Designing a nanobody against a RES domain protein

A glutamate, offering its negative charge to hydrogen-bond donors, marks this site on a RES domain-containing protein from Azospirillaceae. Beside it lie an exposed strand edge and a hydrophobic patch. All structures and binding outcomes here are computed, and none comes from an experiment.

Target: MTGRPPIGTPLTGTFIRVLTPRWAHRPLSGAGAALTGGRFNRIGQEALYLSADIETAWAEYQQIGSIPRPGLVAGYTVEAGRIVDATREPPLPDLGITPADLGCDWRYRLRIEKREPPTWALADRLIESGGQGLLFRSAVRPGGVNIVLWKVASPAAVSVFDPHDDLPLDAGSWSRGAPP

Starting nanobody: QVQLVESGGGLVQAGDSLRLSCAASGRTSGVQAMGWFRQALGKEREFVAVISWTTNRTYYTDSVKGRFTISRDNAKNTVYLQMNSLKPEDTAVYYCARRDNGQYFWLGRPEDMDYWGQGTQVTVSS

Backbone model:
Amino acid sequence: MTGRPPIGTPLTGTFIRVLTPRWAHRPLSGAGAALTGGRFNRIGQEALYLSADIETAWAEYQQIGSIPRPGLVAGYTVEAGRIVDATREPPLPDLGITPADLGCDWRYRLRIEKREPPTWALADRLIESGGQGLLFRSAVRPGGVNIVLWKVASPAAVSVFDPHDDLPLDAGSWSRGAPP
Amino acid sequence: QVQLVESGGGLVQAGDSLRLSCAASGRTSGVQAMGWFRQALGKEREFVAVISWTTNRTYYTDSVKGRFTISRDNAKNTVYLQMNSLKPEDTAVYYCARRDNGQYFWLGRPEDMDYWGQGTQVTVSS
Repeated sequence: MTGRPPIGTPLTGTFIRVLTPRWAHRPLSGAGAALTGGRFNRIGQEALYLSADIETAWAEYQQIGSIPRPGLVAGYTVEAGRIVDATREPPLPDLGITPADLGCDWRYRLRIEKREPPTWALADRLIESGGQGLLFRSAVRPGGVNIVLWKVASPAAVSVFDPHDDLPLDAGSWSRGAPP
Repeated sequence: QVQLVESGGGLVQAGDSLRLSCAASGRTSGVQAMGWFRQALGKEREFVAVISWTTNRTYYTDSVKGRFTISRDNAKNTVYLQMNSLKPEDTAVYYCARRDNGQYFWLGRPEDMDYWGQGTQVTVSS
């Protein structure tokens, strides 16, 4: 369907993610979300989740658990032509989803109710309509904003700011205590 | 004070080309993006093209893709819009716009732009 305009509008910015040390060698990978599903991706759909600020990124990283665990804070530059805005309230753009479903407890629906979250169907429709990603409100930090970037044929441009090569190069235990 | 001055508009025939220029004066730091919007008589202002100052990536509204090219002069805060194969439906006042500093912003939204030029008329006759 090349006759319809792709959904979404241009967005640029810097975003933050807290990476586990085990996976910090793949800062651009959305494969973890594909394994388990995420709020806005069904199982099998690679997706990269980033936050608009460090406090939101940290809250997303620590969601459960009372003891802080090690994490690596990384900055990302995102340049995209087709991002959908799900942060407006009210009125929302017509996304074909109710506000209650957009903000649903997607883990509870998936894990307890054994039902697909309605946000998965939303993501599929947006992807089919040419969307590269979605800007949405954080469920874990009031006022926080996140972005999801889907692995699609024409993806958003994303890069990690690592000018001193501080991130690990592979999964081998390249610890901070490694030789100079 | 940041000021944006457009030039290059005019009256042309369908199929012709025009090149718009937008020169920015005043503060030169902190630019995130510059671009072009247009407003036809009786319509709302609409996105045409934008270029990111940090990556030089360009974005276009669908109706101008392949015909319009946005570019910048790296030595100056100047942006250009090369308009080829002009059609009567391209007739509009063309506005230069600039967005400064922020965590993120929407490139194609008029409300996200911080500065606007006065506009230059482009008229394409059949």

Numbering is sequential along each chain, not by an antibody scheme. The binder's CDR2 loop meets that glutamate, target Glu79, while its CDR3 pairs with the target backbone at Pro10, Thr12 and Thr14. Each variant is built from, and compared with, the best design so far, and every replacement is in the binder.

What happens with leucine in place of Tyr59 and phenylalanine in place of Leu107? Result: computed binding goes down. Tyr59 rested on target Pro10, Ala80 and Gly81, and Leu107 on target Pro10 and Thr12. The variant has no reliable pose, so its contacts cannot be read.

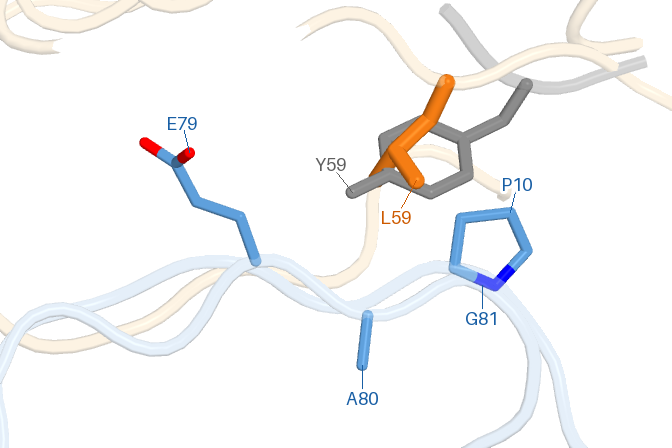
Leucine in place of Tyr59 near target Pro10, Glu79, Ala80 and Gly81, with the old side chain gray, the new one orange and target residues blue. Dashes in these pictures mark polar contacts in a single prediction; the description keeps to bonds found in a majority of the models.

What about isoleucine in place of Thr54 and lysine in place of Gln103? Result: computed binding goes up sharply, and both are kept. Position 54 still only grazes the target, and Lys103 retains the backbone bond to target Thr14. Elsewhere, binder Arg57 gains a hydrogen bond to the backbone of target Pro155, and binder Leu107 reaches target Glu79. The loops may sit better, but neither replacement can be credited alone.

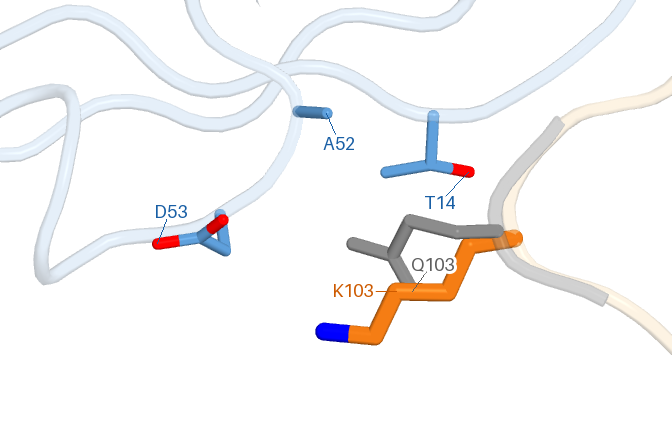
Lysine in place of Gln103, with target Thr14, Ala52 and Asp53.

How does the design fare with tyrosine in place of Trp53 and serine in place of Asp100? Result: it scores above the best design so far in predicted binding, and both carry forward. Neither position touches the target steadily, before or after, so contacts do not explain the gain.

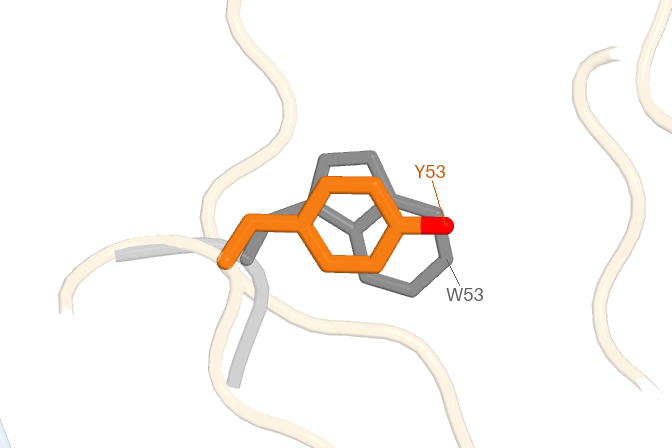
Tyrosine in place of Trp53, with no target residue close enough to draw.

What follows from glycine in place of Lys103 and serine in place of Arg109? Result: computed binding drops steeply. Lys103 bonded to target Thr14 and the Ala52 backbone, and Arg109 formed a salt bridge with target Asp85. No dependable pose emerges; the missing charge pair or a floppier loop could be responsible.

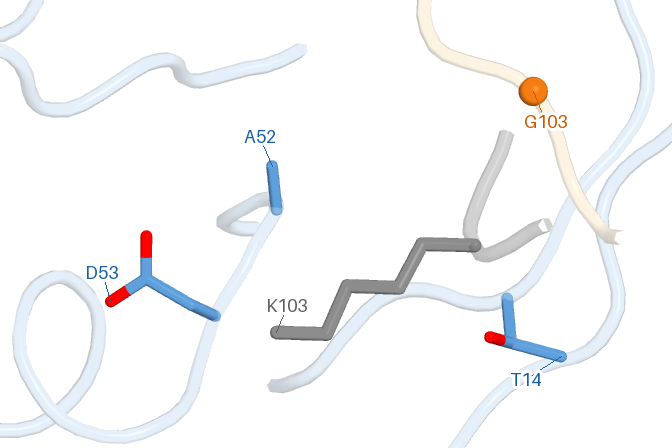
Glycine in place of Lys103, laid onto the earlier pose, with target Thr14, Ala52 and Asp53.

And serine in place of Ile54 with tyrosine in place of Leu107? Result: predicted binding goes down a long way. Ser54 loses isoleucine's contact with target Thr12. Tyr107 stays on target Pro10 and Thr12 and hydrogen-bonds to Glu79, but the added bond does not rescue the pair.

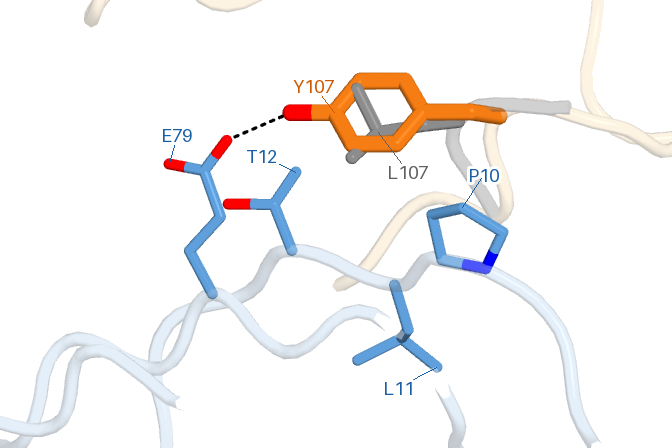
Tyrosine in place of Leu107, with target Pro10, Leu11, Thr12 and Glu79.

What comes of leucine in place of Arg57 and tryptophan in place of Phe105? Result: the variant scores far below the best design so far, with no trustworthy modelled pose. Leucine cannot donate arginine's hydrogen bond to target Pro155, and tryptophan adds bulk where phenylalanine lay against target Thr12. Either might matter.

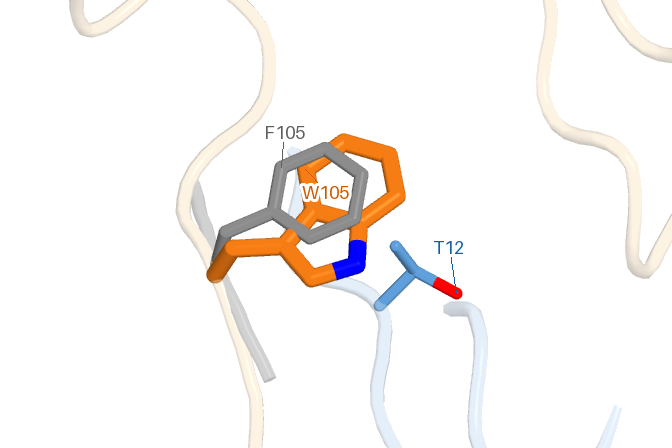
Tryptophan in place of Phe105, beside target Thr12.

What does phenylalanine in place of Arg57 do alone? Result: computed binding goes down heavily. The ring leans on target Glu79, giving up arginine's contacts with Pro155 and Ala157, and binder Tyr59 loses its hydrogen bond to Glu79. A long, positive donor probably suits this acidic neighbourhood better.

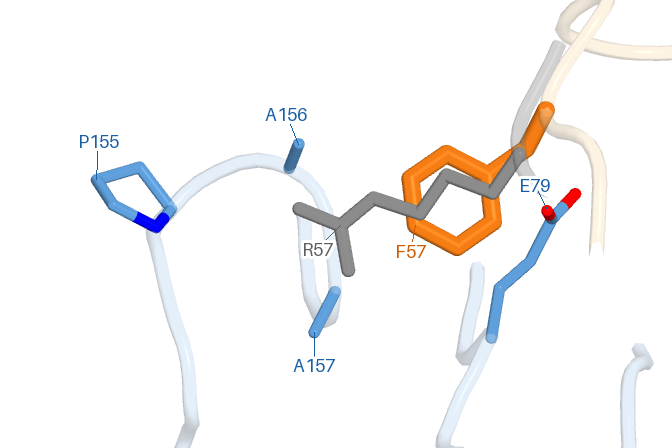
Phenylalanine in place of Arg57, with target Glu79, Pro155, Ala156 and Ala157.

What is the effect of serine in place of Gly108? Result: computed binding goes up, and the serine stays. Glycine hardly reached target Pro10, whereas serine sits against it, and binder Tyr104 gains contact with target Leu11. The small side chain plausibly fills a gap or steadies the loop.

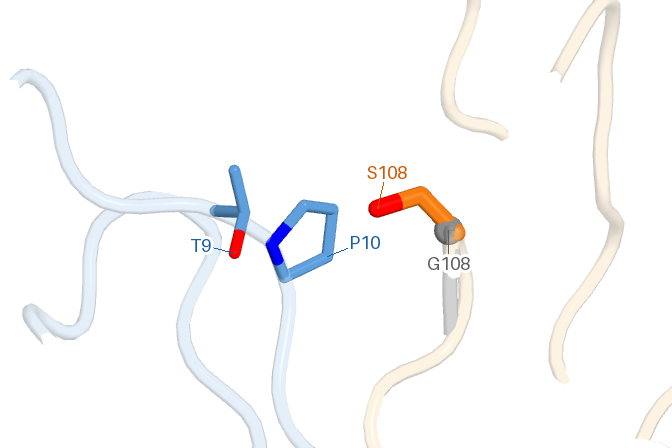
Serine in place of Gly108, with target Thr9 and Pro10.

What about threonine in place of Arg57 and phenylalanine in place of Leu107? Result: there is a large fall in computed binding. The pose shifts, and Phe107 leaves target Pro10 for the patch around Leu11, Ile83 and Leu135 that binder Trp106 occupied. Thr57 bonds to target Glu79 instead of Pro155, while binder Ser52 and Tyr59 lose their bonds to Glu79.

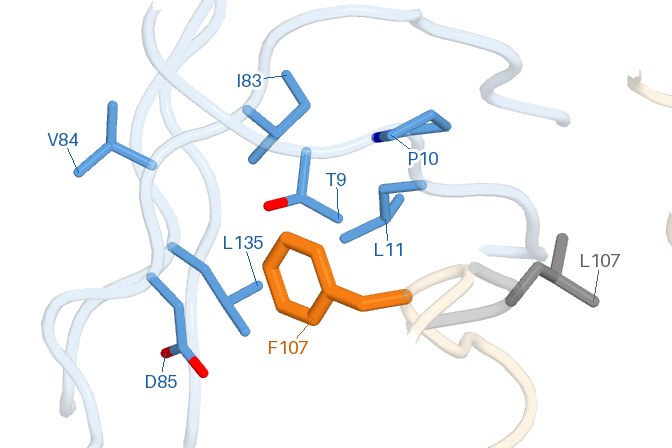
Phenylalanine in place of Leu107, with the old binder laid onto the new pose, near target Pro10, Leu11, Ile83 and Leu135.

How does aspartate in place of Tyr104 fare? Result: predicted binding goes down drastically, and no convincing pose remains. Tyrosine covered target Leu11, Phe15, Ala52 and Leu135. A short, charged side chain is probably costly to bury on this greasy surface.

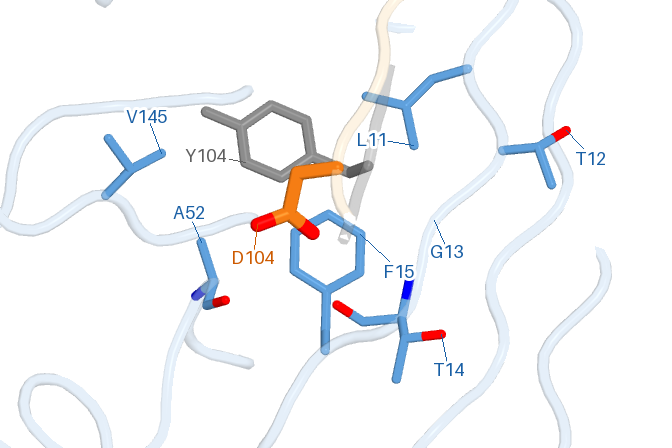
Aspartate in place of Tyr104, with target Leu11, Phe15, Ala52 and Val145.

And methionine in place of Tyr104 with threonine in place of Phe105? Result: computed binding is about level, and the pair is not adopted. Methionine still covers target Leu11, Phe15 and Leu135, suggesting that hydrophobic bulk can stand in for a ring. Thr105 loses the packing on target Thr12 but keeps the backbone bond.

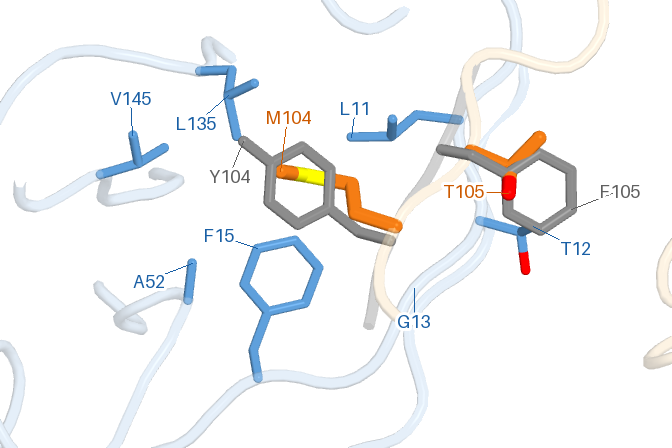
Methionine in place of Tyr104 and threonine in place of Phe105, with target Leu11, Thr12, Phe15 and Leu135.

What happens with arginine in place of Ser52 and serine in place of Thr55? Result: in predicted binding, this scores far below the best design so far. Arg52 trades serine's hydrogen bond to target Glu79 for a salt bridge and also bonds to target Thr12. Ser55 keeps its bond to Glu79, but positions 55, 59 and 107 all stop packing there, perhaps through crowding.

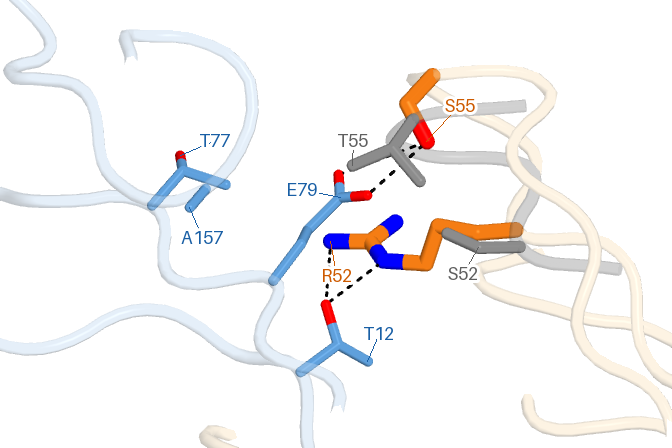
Arginine in place of Ser52 and serine in place of Thr55, with target Thr12, Thr77, Glu79 and Ala157.

What follows from glutamate in place of Ile54 and phenylalanine in place of Tyr59? Result: computed binding goes down. Phe59 still lies on target Pro10 and Glu79 but lacks the hydroxyl that bonded to Glu79. Glu54 loses isoleucine's faint contacts and may be repelled by that same target acid.

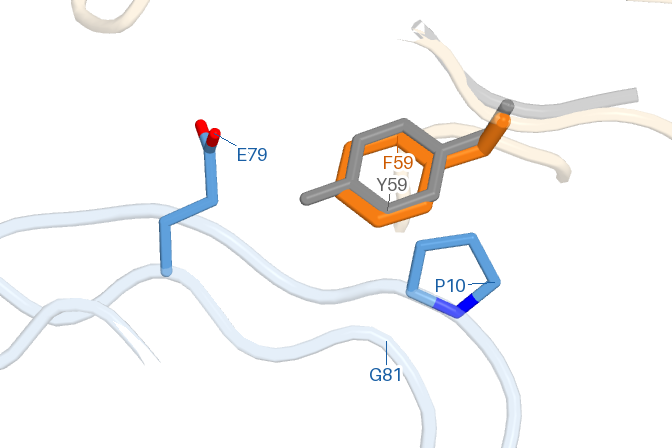
Phenylalanine in place of Tyr59, with target Pro10, Glu79 and Gly81.

What about arginine in place of Lys103 and histidine in place of Tyr104? Result: the pair scores below the best design so far in modelled binding. Arg103 preserves the backbone pairing with target Thr14, though an additional bond there goes. Smaller, more polar His104 touches only target Phe15, likely leaving the hydrophobic patch poorly covered.

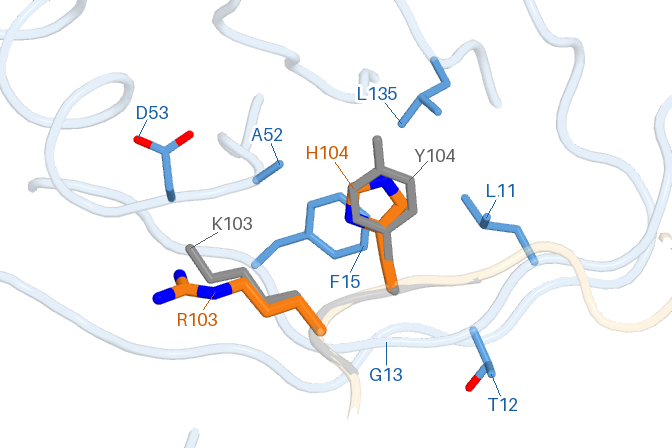
Arginine in place of Lys103 and histidine in place of Tyr104, with target Leu11, Phe15, Ala52 and Leu135.

How does the design respond to leucine in place of both Ile54 and Tyr59? Result: computed binding goes far down. Neither leucine holds a steady contact, so tyrosine's grip on target Pro10 and Glu79 disappears. Binder Arg57 also loses its bond to target Pro155, suggesting that CDR2 loosens.

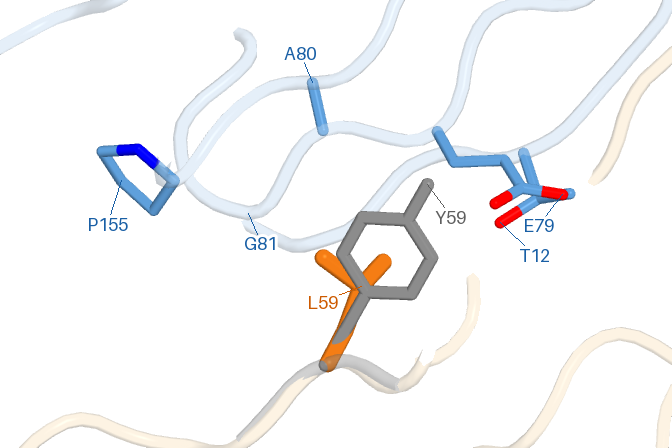
Leucine in place of Tyr59, with the old binder laid onto the new pose, near target Glu79, Ala80 and Gly81.

What comes of histidine in place of Phe105 and isoleucine in place of Leu107? Result: predicted binding suffers a large drop. Both keep the same packing partners and their backbone bonds to target Thr12 and Pro10, respectively, so the contacts leave the loss unexplained.

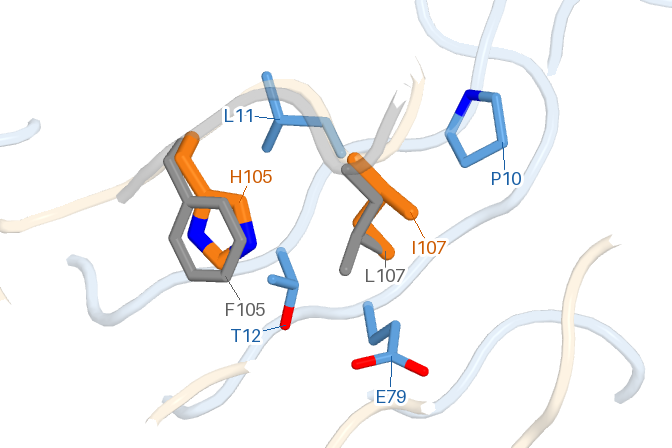
Histidine in place of Phe105 and isoleucine in place of Leu107, with target Pro10, Leu11, Thr12 and Glu79.

What does isoleucine in place of Tyr59 do alone? Result: computed binding goes down steeply. Isoleucine touches target Pro10 but neither packs against Glu79 nor bonds to it. Tyrosine's reach and hydroxyl seem to matter, consistent with the other replacements here.

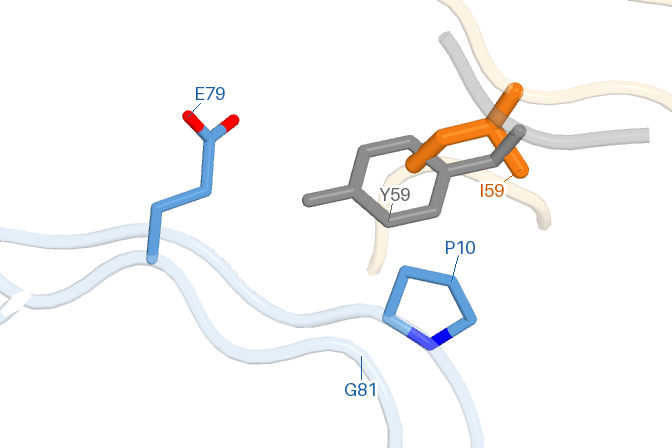
Isoleucine in place of Tyr59, with target Pro10, Glu79 and Gly81.

And threonine in place of Lys103 with tryptophan in place of Tyr104? Result: computed binding is essentially unchanged, and neither is kept. Thr103 maintains the backbone pairing with target Thr14, while Trp104 covers tyrosine's patch plus target Gly13. The loss of binder Arg57's bond to target Pro155 may offset any benefit.

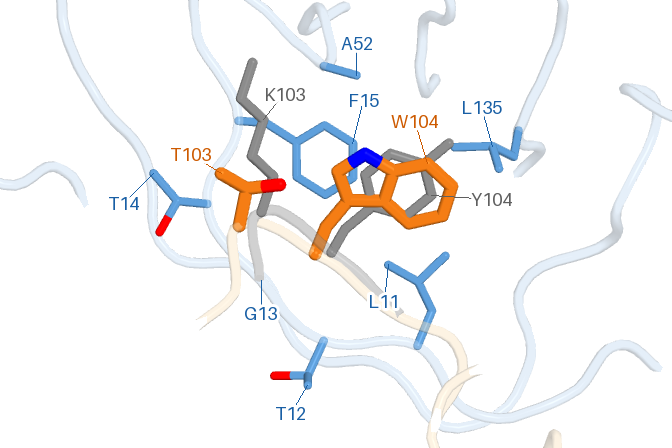
Threonine in place of Lys103 and tryptophan in place of Tyr104, with target Leu11, Gly13, Thr14, Phe15 and Leu135.

The best design overall carries Tyr53, Ile54, Ser100, Lys103 and Ser108. It scores far above the start in predicted binding, with a confidently modelled interface.

Final nanobody: QVQLVESGGGLVQAGDSLRLSCAASGRTSGVQAMGWFRQALGKEREFVAVISYITNRTYYTDSVKGRFTISRDNAKNTVYLQMNSLKPEDTAVYYCARRSNGKYFWLSRPEDMDYWGQGTQVTVSS

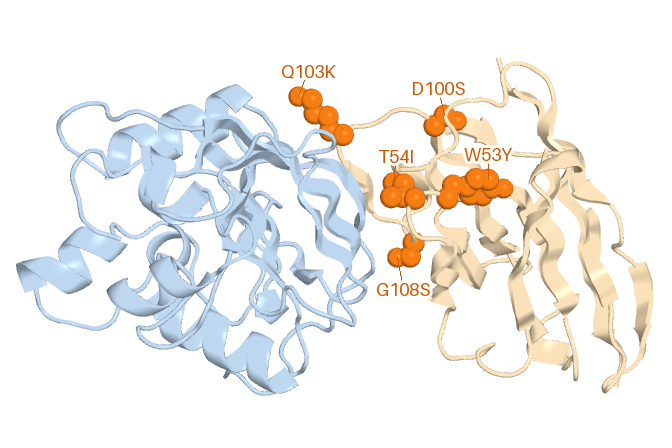
The final complex, with the target pale blue, the binder pale orange and side chains that differ from the start as orange spheres.

For this target, the predictions favor a CDR3 whose backbone at 103, 105 and 107 pairs with target Thr14, Thr12 and Pro10. They favor a large, mostly hydrophobic side chain at binder 104 over target Leu11, Phe15 and Leu135, with leucine at 107 and serine at 108 against target Pro10. Binder Trp106 on the hydrophobic patch and Arg109 opposite target Asp85 also carry the interface, though neither is tested alone. In CDR2, they favor Ser52, Thr55 and Tyr59 as hydroxyl donors to target Glu79, with Arg57 reaching target Pro155.

The clearest things to avoid are aspartate at binder 104, an aliphatic residue at 59 and losing the arginine at 57. Rings at 107 and arginine at 52 also look unfavorable, but only in paired replacements. An extra hydrogen bond or salt bridge does not by itself raise computed binding.